User: My antibody Fv covers a largely helical surface, rich in arginine and edged by a short loop, on the plasmid-encoded RepA protein of Bifidobacterium mongoliense.

Target: MLLTNTNPLVKGRSRGQDLDLYTWLNARNYSLIHSPSRQTSPITWQQLANQFGNTYGRLDNFIRRFKSSLNNVRMVWPDLNVEIIDGQGIILHRSKRSVTAKRKPTGK

Starting design: VH: EVQLVESGGGLVQPGGSLRLSCAASGFIFKNYVISWVRQAPGKGLEWVASINLKFGSTDYADSVKGRFTISADTSKNTAYLQMNSLRAEDTAVYYCARAKVEDFYIDLWGQGTLVTVSS VL: DIQMTQSPSSLSASVGDRVTITCRASQDINIFLAWYQQKPGKAPKLLIYSASTLQSGVPSRFSGSGSGTDFTLTISSLQPEDFATYYCQQYLYEPETFGQGTKVEIK

Computed backbone of the complex, before any changes:
Amino acid sequence: MLLTNTNPLVKGRSRGQDLDLYTWLNARNYSLIHSPSRQTSPITWQQLANQFGNTYGRLDNFIRRFKSSLNNVRMVWPDLNVEIIDGQGIILHRSKRSVTAKRKPTGK
Amino acid sequence: EVQLVESGGGLVQPGGSLRLSCAASGFIFKNYVISWVRQAPGKGLEWVASINLKFGSTDYADSVKGRFTISADTSKNTAYLQMNSLRAEDTAVYYCARAKVEDFYIDLWGQGTLVTVSS
Amino acid sequence: DIQMTQSPSSLSASVGDRVTITCRASQDINIFLAWYQQKPGKAPKLLIYSASTLQSGVPSRFSGSGSGTDFTLTISSLQPEDFATYYCQQYLYEPETFGQGTKVEIK
Repeated sequence: MLLTNTNPLVKGRSRGQDLDLYTWLNARNYSLIHSPSRQTSPITWQQLANQFGNTYGRLDNFIRRFKSSLNNVRMVWPDLNVEIIDGQGIILHRSKRSVTAKRKPTGK
Repeated sequence: EVQLVESGGGLVQPGGSLRLSCAASGFIFKNYVISWVRQAPGKGLEWVASINLKFGSTDYADSVKGRFTISADTSKNTAYLQMNSLRAEDTAVYYCARAKVEDFYIDLWGQGTLVTVSS
Repeated sequence: DIQMTQSPSSLSASVGDRVTITCRASQDINIFLAWYQQKPGKAPKLLIYSASTLQSGVPSRFSGSGSGTDFTLTISSLQPEDFATYYCQQYLYEPETFGQGTKVEIK
């Protein structure tokens, strides 16, 4: 997956975190598209914090920033289907690909 | 039937102490953030303290840090605000408030308990 | 700390009027804004969260809009029970902060 200068996430205030989330979501969605699974198992907030390197010290601050980044990603990826599970974390659902993600994701 | 009920308010002299209680019913207390929000007479709302019961964190407004302590007893579905070294500017109605741990907006308020700090 | 500034501080209106209250954040708060209604002697009540999402049980005459720093609460046709003080609150950054309030009074 390659991001371009026209991608709003490259120009945003939280660009590093937003870009990391966008990249990770594309990689996870690529796996869902190319497998029989339509969704992930629940991914806990602690697992997400471990994945993205929680620099906020408190899990609830990580959650706030994660949700803010998720909203920014949704603005460039309207078909993104992420379910928030109250008190637990998220489920990623198989989503129609992002317009800016026309190439195979580089990670997984 | 889902509600928060505050108690423990009253008249106290400057330098004194009070302990406020917030009893929850109709929901599982430990899955929420419980906050205290105060309102001085004729004034707006001011956040005071929060305890995240799911993830185990506390936070305080600078104006009360070191003087107030938020805590909870999940077995009693009750949160507490221990208020020490009270000052006249702490005079307010104190509301107990609930937020979901992932959302942080307040979806349930108690009716408040009045704390008056005066000589 | 993020300052939340409401406009106007008060207004007078008649039943049936369209009422608009604005809230401006000192920093970008994305859509992490809530609106509360408080009647005299009563606790606040949640009206809107996530800038535009109506809380269950709140009449459809209430609506919210905005993102980033500028937000609006609209009451499309004011009813007698809507005379109250309205507060916005940001909840993206600690400390969560409230606007100073907008009092809506009977003209």

Model: The heavy chain meets target W45, R58 to K67 and the loop around G87, while the light chain reaches from target R58 to N72. Numbering is sequential along each chain, not an antibody scheme. Nothing here is measured in a lab: the structures are computed, and every effect is judged from them.

User: What's the likely effect of heavy-chain N52->Y?

Model: The asparagine hydrogen-bonds to target D60. Replacing it likely brings a large loss in binding. The variant has no reliable modelled pose, perhaps because tyrosine cannot fit where the small amide sits.

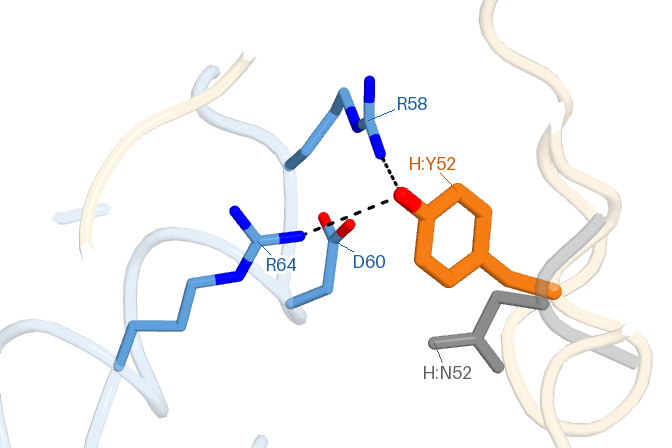
Heavy-chain N52->Y near target R58, D60 and R64, with the old side chain gray, the new one orange and target residues blue. Only one of the repeated predictions is pictured each time, with dashes for its possible hydrogen bonds; the text goes by what most predictions agree on, which may be fewer bonds.

User: Does heavy-chain F55->Y damage the interface?

Model: The phenylalanine rests against target L59 and I63. The substitution likely benefits binding, and it enters the working design. Tyrosine keeps both contacts and adds target D60, while heavy-chain K54 meets target G87 and heavy-chain E102 gains a salt bridge to target K67. A ring with a polar tip seems to suit this partly greasy, partly charged patch.

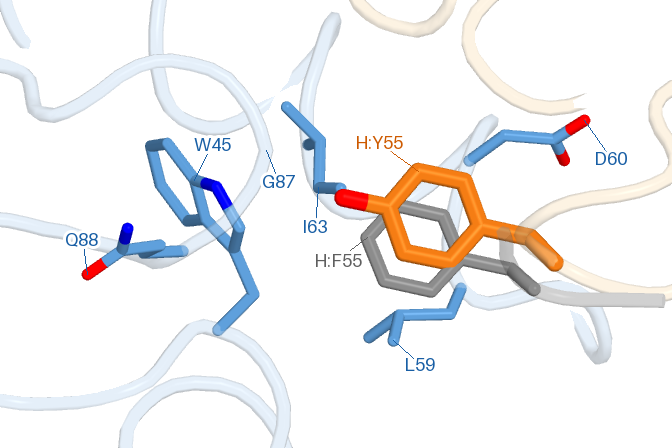
Heavy-chain F55->Y with target L59, D60 and I63.

User: Is heavy-chain E102->S a gain or a loss?

Model: Besides that salt bridge, the glutamate hydrogen-bonds to target W45 and the G87 backbone, and lies against W45, I63 and D86. The variant is seemingly a loss. Serine bonds to target D86 and G87 but gives up W45, I63 and the salt bridge, so reach and charge probably matter.

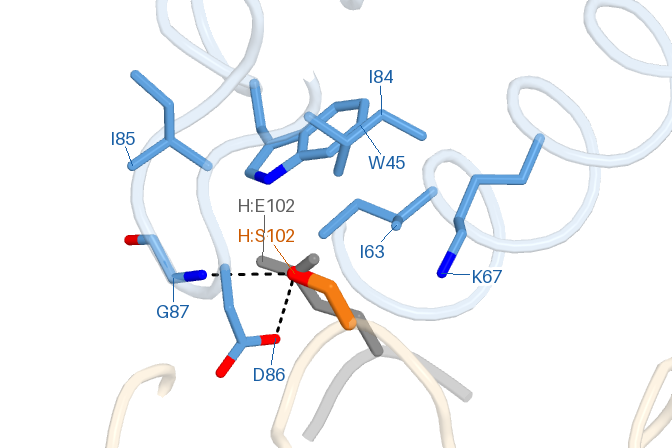
Heavy-chain E102->S with target W45, I63, K67 and D86.

User: What should I expect from light-chain Y91->V?

Model: The tyrosine's backbone hydrogen-bonds to target R64. There is likely no real change, and the working design keeps tyrosine. Valine makes the same bond, which suggests the ring is dispensable.

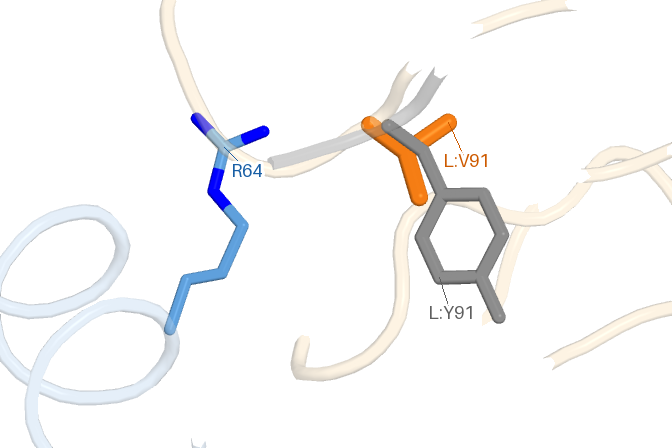
Light-chain Y91->V beside target R64.

User: Do light-chain F32->K and L92->E together harm the interface?

Model: The phenylalanine covers target K67 and S68; the leucine touches target R64 and S68, and its backbone bonds to R65. Binding likely suffers badly, and no dependable pose emerges. Losing two hydrophobic surfaces may be the cause, though neither substitution can be blamed alone.

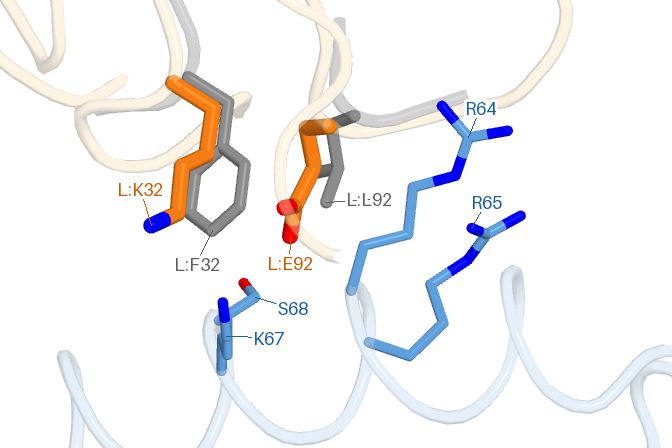
Light-chain F32->K and L92->E, laid onto the earlier pose, with target R64, R65, K67 and S68.

User: Which way does heavy-chain E102->P go?

Model: This glutamate links target W45, K67 and the G87 loop. The prediction is a large loss, with no convincing placement of the binder. Proline offers neither reach nor charge, and it may also distort the heavy-chain loop, which would explain why it fares worse than serine.

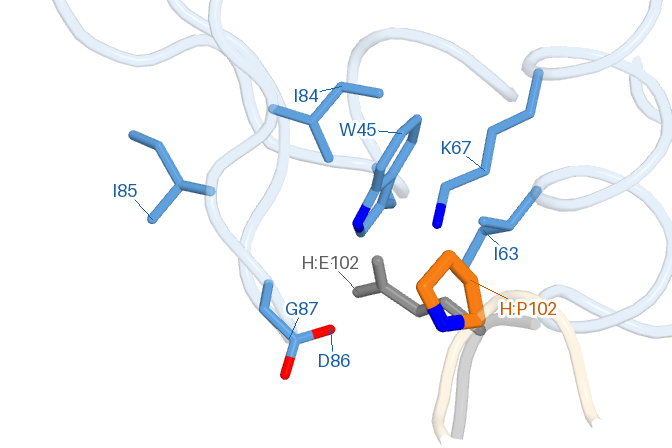
Heavy-chain E102->P, laid onto the earlier pose, with target W45, K67 and G87.

User: What is heavy-chain N52->T likely to do?

Model: The asparagine's partner is again target D60. Binding likely falls sharply. Threonine keeps the hydrogen bond, but packing is lost elsewhere, at target G87, D86 and S68. Asparagine's exact shape may matter, although the contacts do not fully explain so large a drop.

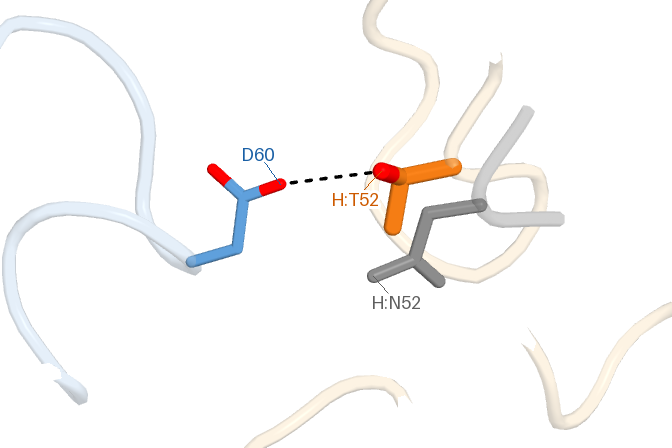
Heavy-chain N52->T beside target D60.

User: Does heavy-chain F104->K with light-chain F32->M hurt binding?

Model: The heavy-chain ring lies on target D60 and R64, the light-chain ring on target K67 and S68. Binding likely suffers greatly, and the pose is uncertain. Lysine could be repelled by target R64, and methionine lacks a flat face, but their effects cannot be separated.

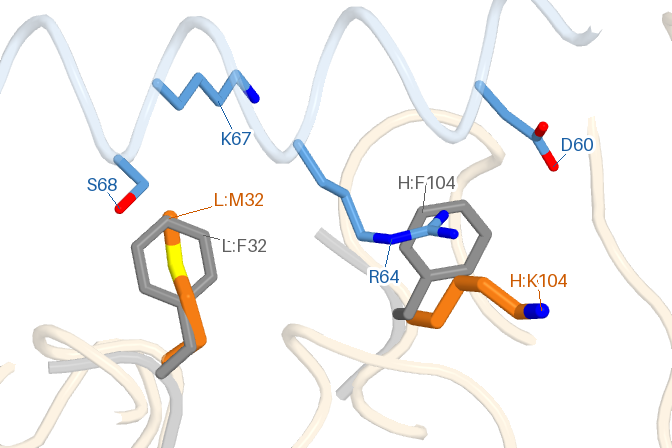
Heavy-chain F104->K and light-chain F32->M with target D60, R64, K67 and S68.

User: In your view, is light-chain L92->F a gain or a loss?

Model: The leucine sits against target R64 and S68, with a backbone bond to R65. This is seemingly a large loss, leaving no trustworthy pose. The ring may be too bulky so close to the helix.

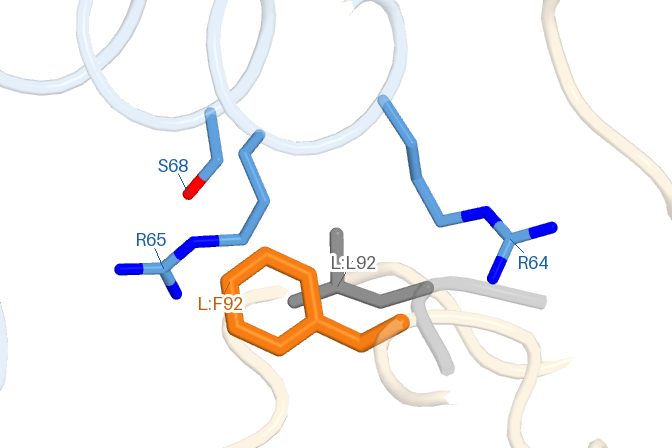
Light-chain L92->F with target R64, R65 and S68.

User: What's the likely effect of heavy-chain V101->N plus light-chain I31->L?

Model: The valine only grazes target D60, and the isoleucine leans on target N71. A gain in binding is likely, so both substitutions join the working design. The new residues merely brush those same partners. Heavy-chain K54 gains a hydrogen bond to the target G87 backbone, while heavy-chain D103 nears the like-charged target D86. The contacts give no clear explanation, and neither substitution earns the credit alone.

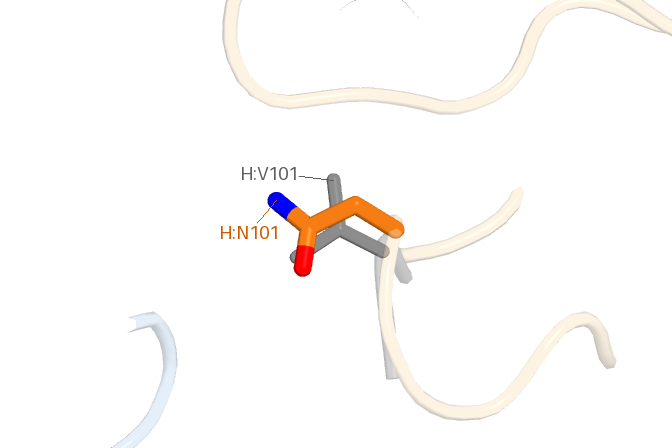
Heavy-chain V101->N, with no target residue close enough to draw.

User: Does light-chain Y91->E weaken the interface?

Model: The tyrosine holds target R64 through a backbone bond. Binding likely suffers severely. The pose shifts, glutamate hardly reaches that arginine, and heavy-chain E102 loses its salt bridge to target K67. Since valine is tolerated, the charge is the probable trouble.

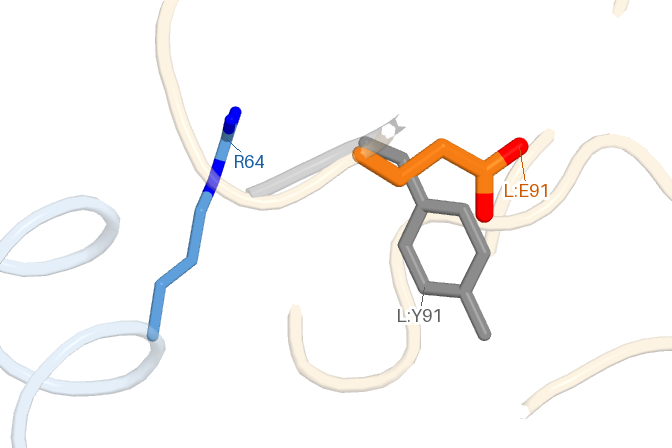
Light-chain Y91->E beside target R64.

User: Does light-chain D28->N help or hinder?

Model: The aspartate has no lasting contact with the target. The variant is seemingly a wash and is not carried forward. Asparagine finds no steady partner either, which probably explains the indifference.

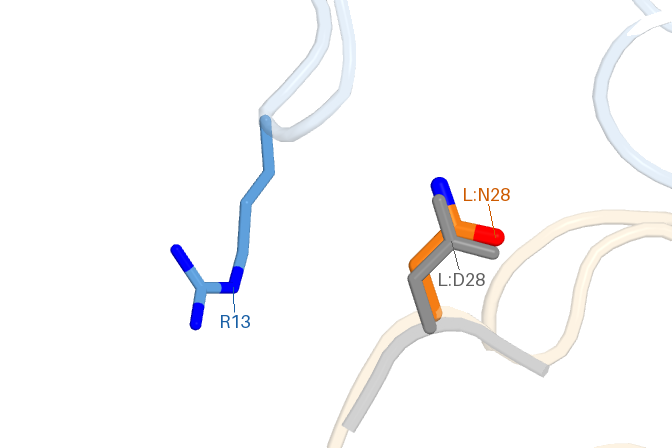
Light-chain D28->N with target R13.

User: What is expected of light-chain D28->Q with Y91->E?

Model: The aspartate has no regular partner, while the tyrosine's backbone bonds to target R64. A large loss in binding is likely, and the binder finds no settled pose. Light-chain Y91->E is very damaging by itself, so it could account for this.

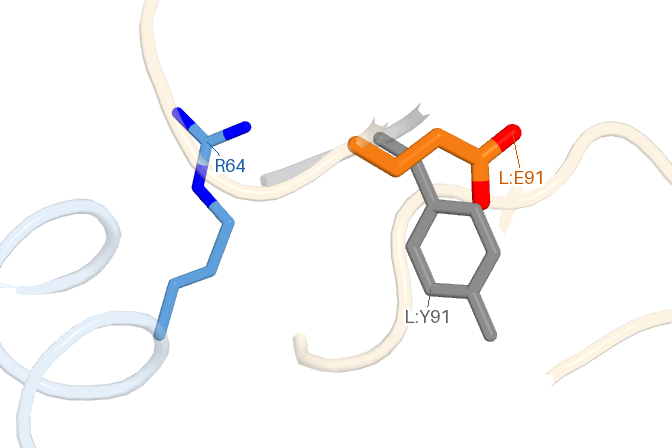
Light-chain Y91->E, one of the paired substitutions, beside target R64.

User: Is the interface damaged by heavy-chain N52->H with light-chain Y93->D?

Model: The asparagine bonds to target D60, and the tyrosine lies along target R65. Binding likely suffers. Histidine touches target D60 without the hydrogen bond, and aspartate forms a salt bridge with target R65. Elsewhere, heavy-chain E102 loses its salt bridge, and light-chain E94 its bond to target N61. The new charge pair apparently cannot cover these losses, though each substitution's share is unknown.

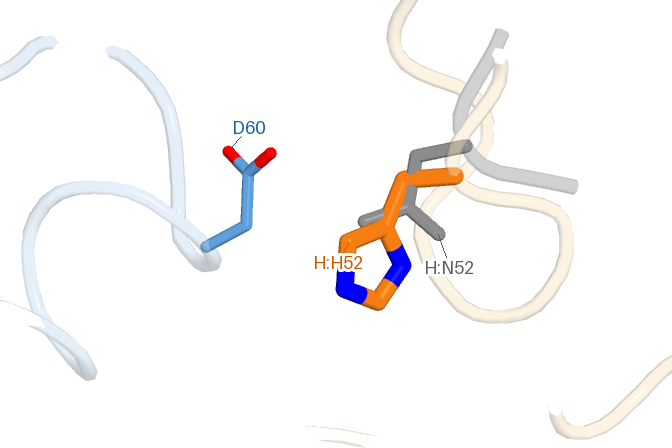
Heavy-chain N52->H beside target D60.

User: Is heavy-chain F104->P better or worse for binding?

Model: The ring contacts target D60 and R64. The variant is seemingly neither, so phenylalanine stays. Proline still presses on target R64. Light-chain Q27 gains a hydrogen bond to target R13 as heavy-chain K54 loses its bond to target G87. A compact nonpolar residue may be enough here.

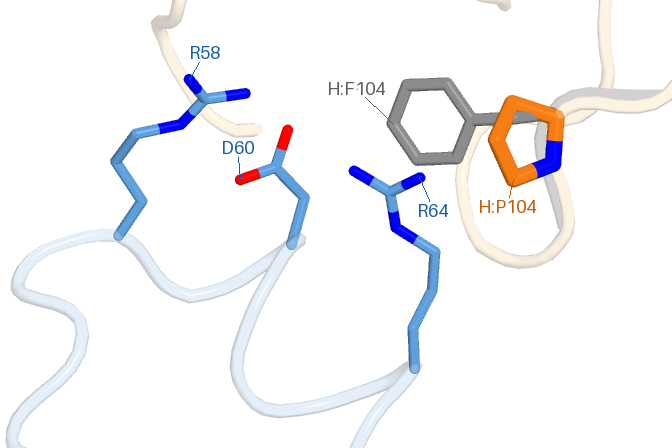
Heavy-chain F104->P with target R58, D60 and R64.

User: And the likely effect of heavy-chain F104->Q?

Model: It replaces the same ring on target D60 and R64, likely with a large loss in binding. Glutamine still touches target R64, but light-chain E96 loses its salt bridge to that arginine. Given the proline result, a nonpolar neighbour may help hold this charge pair together.

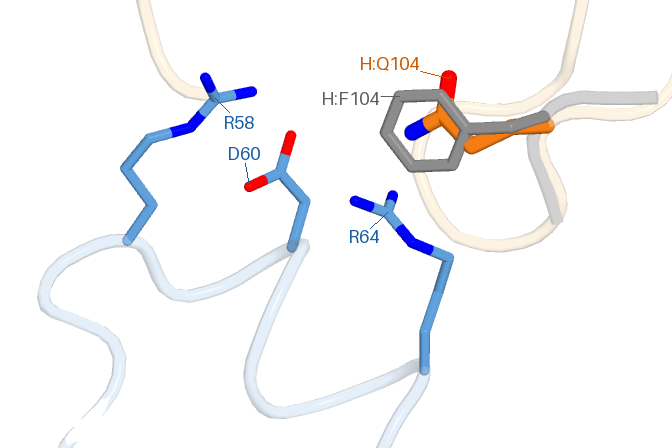
Heavy-chain F104->Q with target R58, D60 and R64.

User: Does light-chain E94->R harm binding?

Model: The glutamate forms salt bridges with target R58 and R64 and hydrogen-bonds to N61. Binding likely suffers. Arginine keeps the hydrogen bond but faces two positive charges, and heavy-chain N52, Y55 and S57 lose contacts with target D60 or R58. Repulsion is the probable cause.

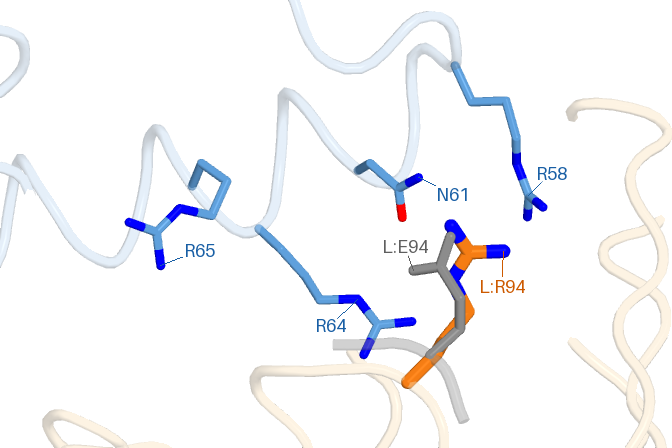
Light-chain E94->R with target R58, N61, R64 and R65.

User: Would you call heavy-chain K54->Y a gain or a loss?

Model: The lysine rests on target G87 and hydrogen-bonds to its backbone. The variant is seemingly a gain and becomes the working design. Tyrosine makes the same contacts, so they don't explain the benefit. Perhaps a ring fits better over glycine, or shedding a positive charge suits this basic surface.

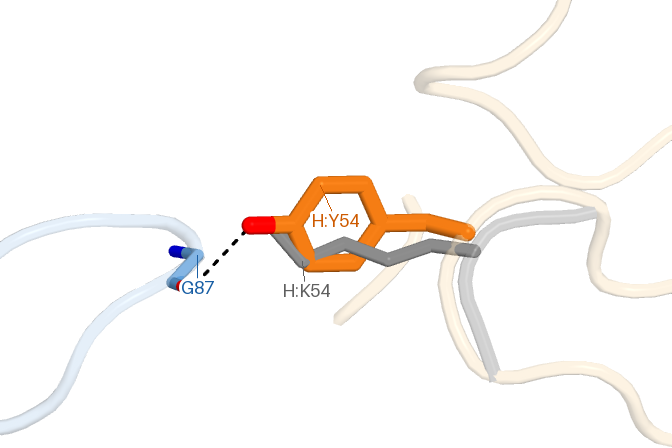
Heavy-chain K54->Y beside target G87.

User: Which design comes out best overall?

Model: The one carrying heavy-chain K54->Y, F55->Y and V101->N with light-chain I31->L. It is predicted to bind far better than the start, and its interface is modelled with confidence.

Final design: VH: EVQLVESGGGLVQPGGSLRLSCAASGFIFKNYVISWVRQAPGKGLEWVASINLYYGSTDYADSVKGRFTISADTSKNTAYLQMNSLRAEDTAVYYCARAKNEDFYIDLWGQGTLVTVSS VL: DIQMTQSPSSLSASVGDRVTITCRASQDINLFLAWYQQKPGKAPKLLIYSASTLQSGVPSRFSGSGSGTDFTLTISSLQPEDFATYYCQQYLYEPETFGQGTKVEIK

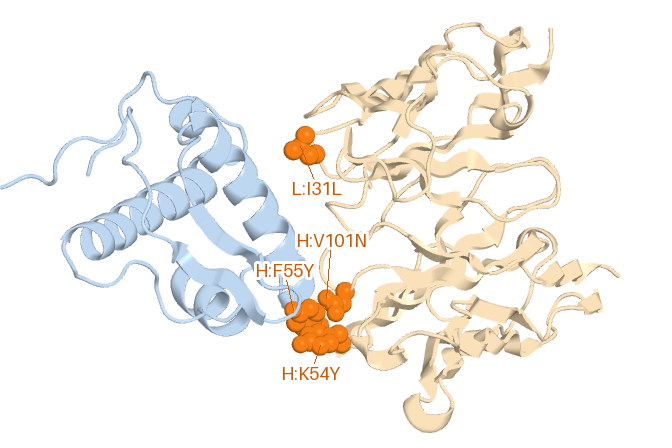
The whole final complex, target pale blue and binder pale orange, with side chains that differ from the start as orange spheres.

User: What does this target want from a binder?

Model: The predictions favor acids facing its basic residues: heavy-chain D59 and light-chain E94 at target R58, light-chain E96 at target R64, and heavy-chain E102 and D103 at target K67. They also favor asparagine at heavy-chain 52 for target D60, and tyrosines at heavy-chain 54 and 55 over target G87 and the L59 and I63 patch.

Along the helix, they prefer a nonpolar residue at heavy-chain 104, leucine at light-chain 92 and an uncharged one at light-chain 91. The rings at light-chain 32 and 93 look worth keeping, though that evidence comes only from paired substitutions.

They argue against replacing heavy-chain N52, shortening heavy-chain E102 or making heavy-chain 104 polar. On the light chain, avoid extra bulk at 92, positive charge at 94 and an acid at 91, even with a target arginine nearby.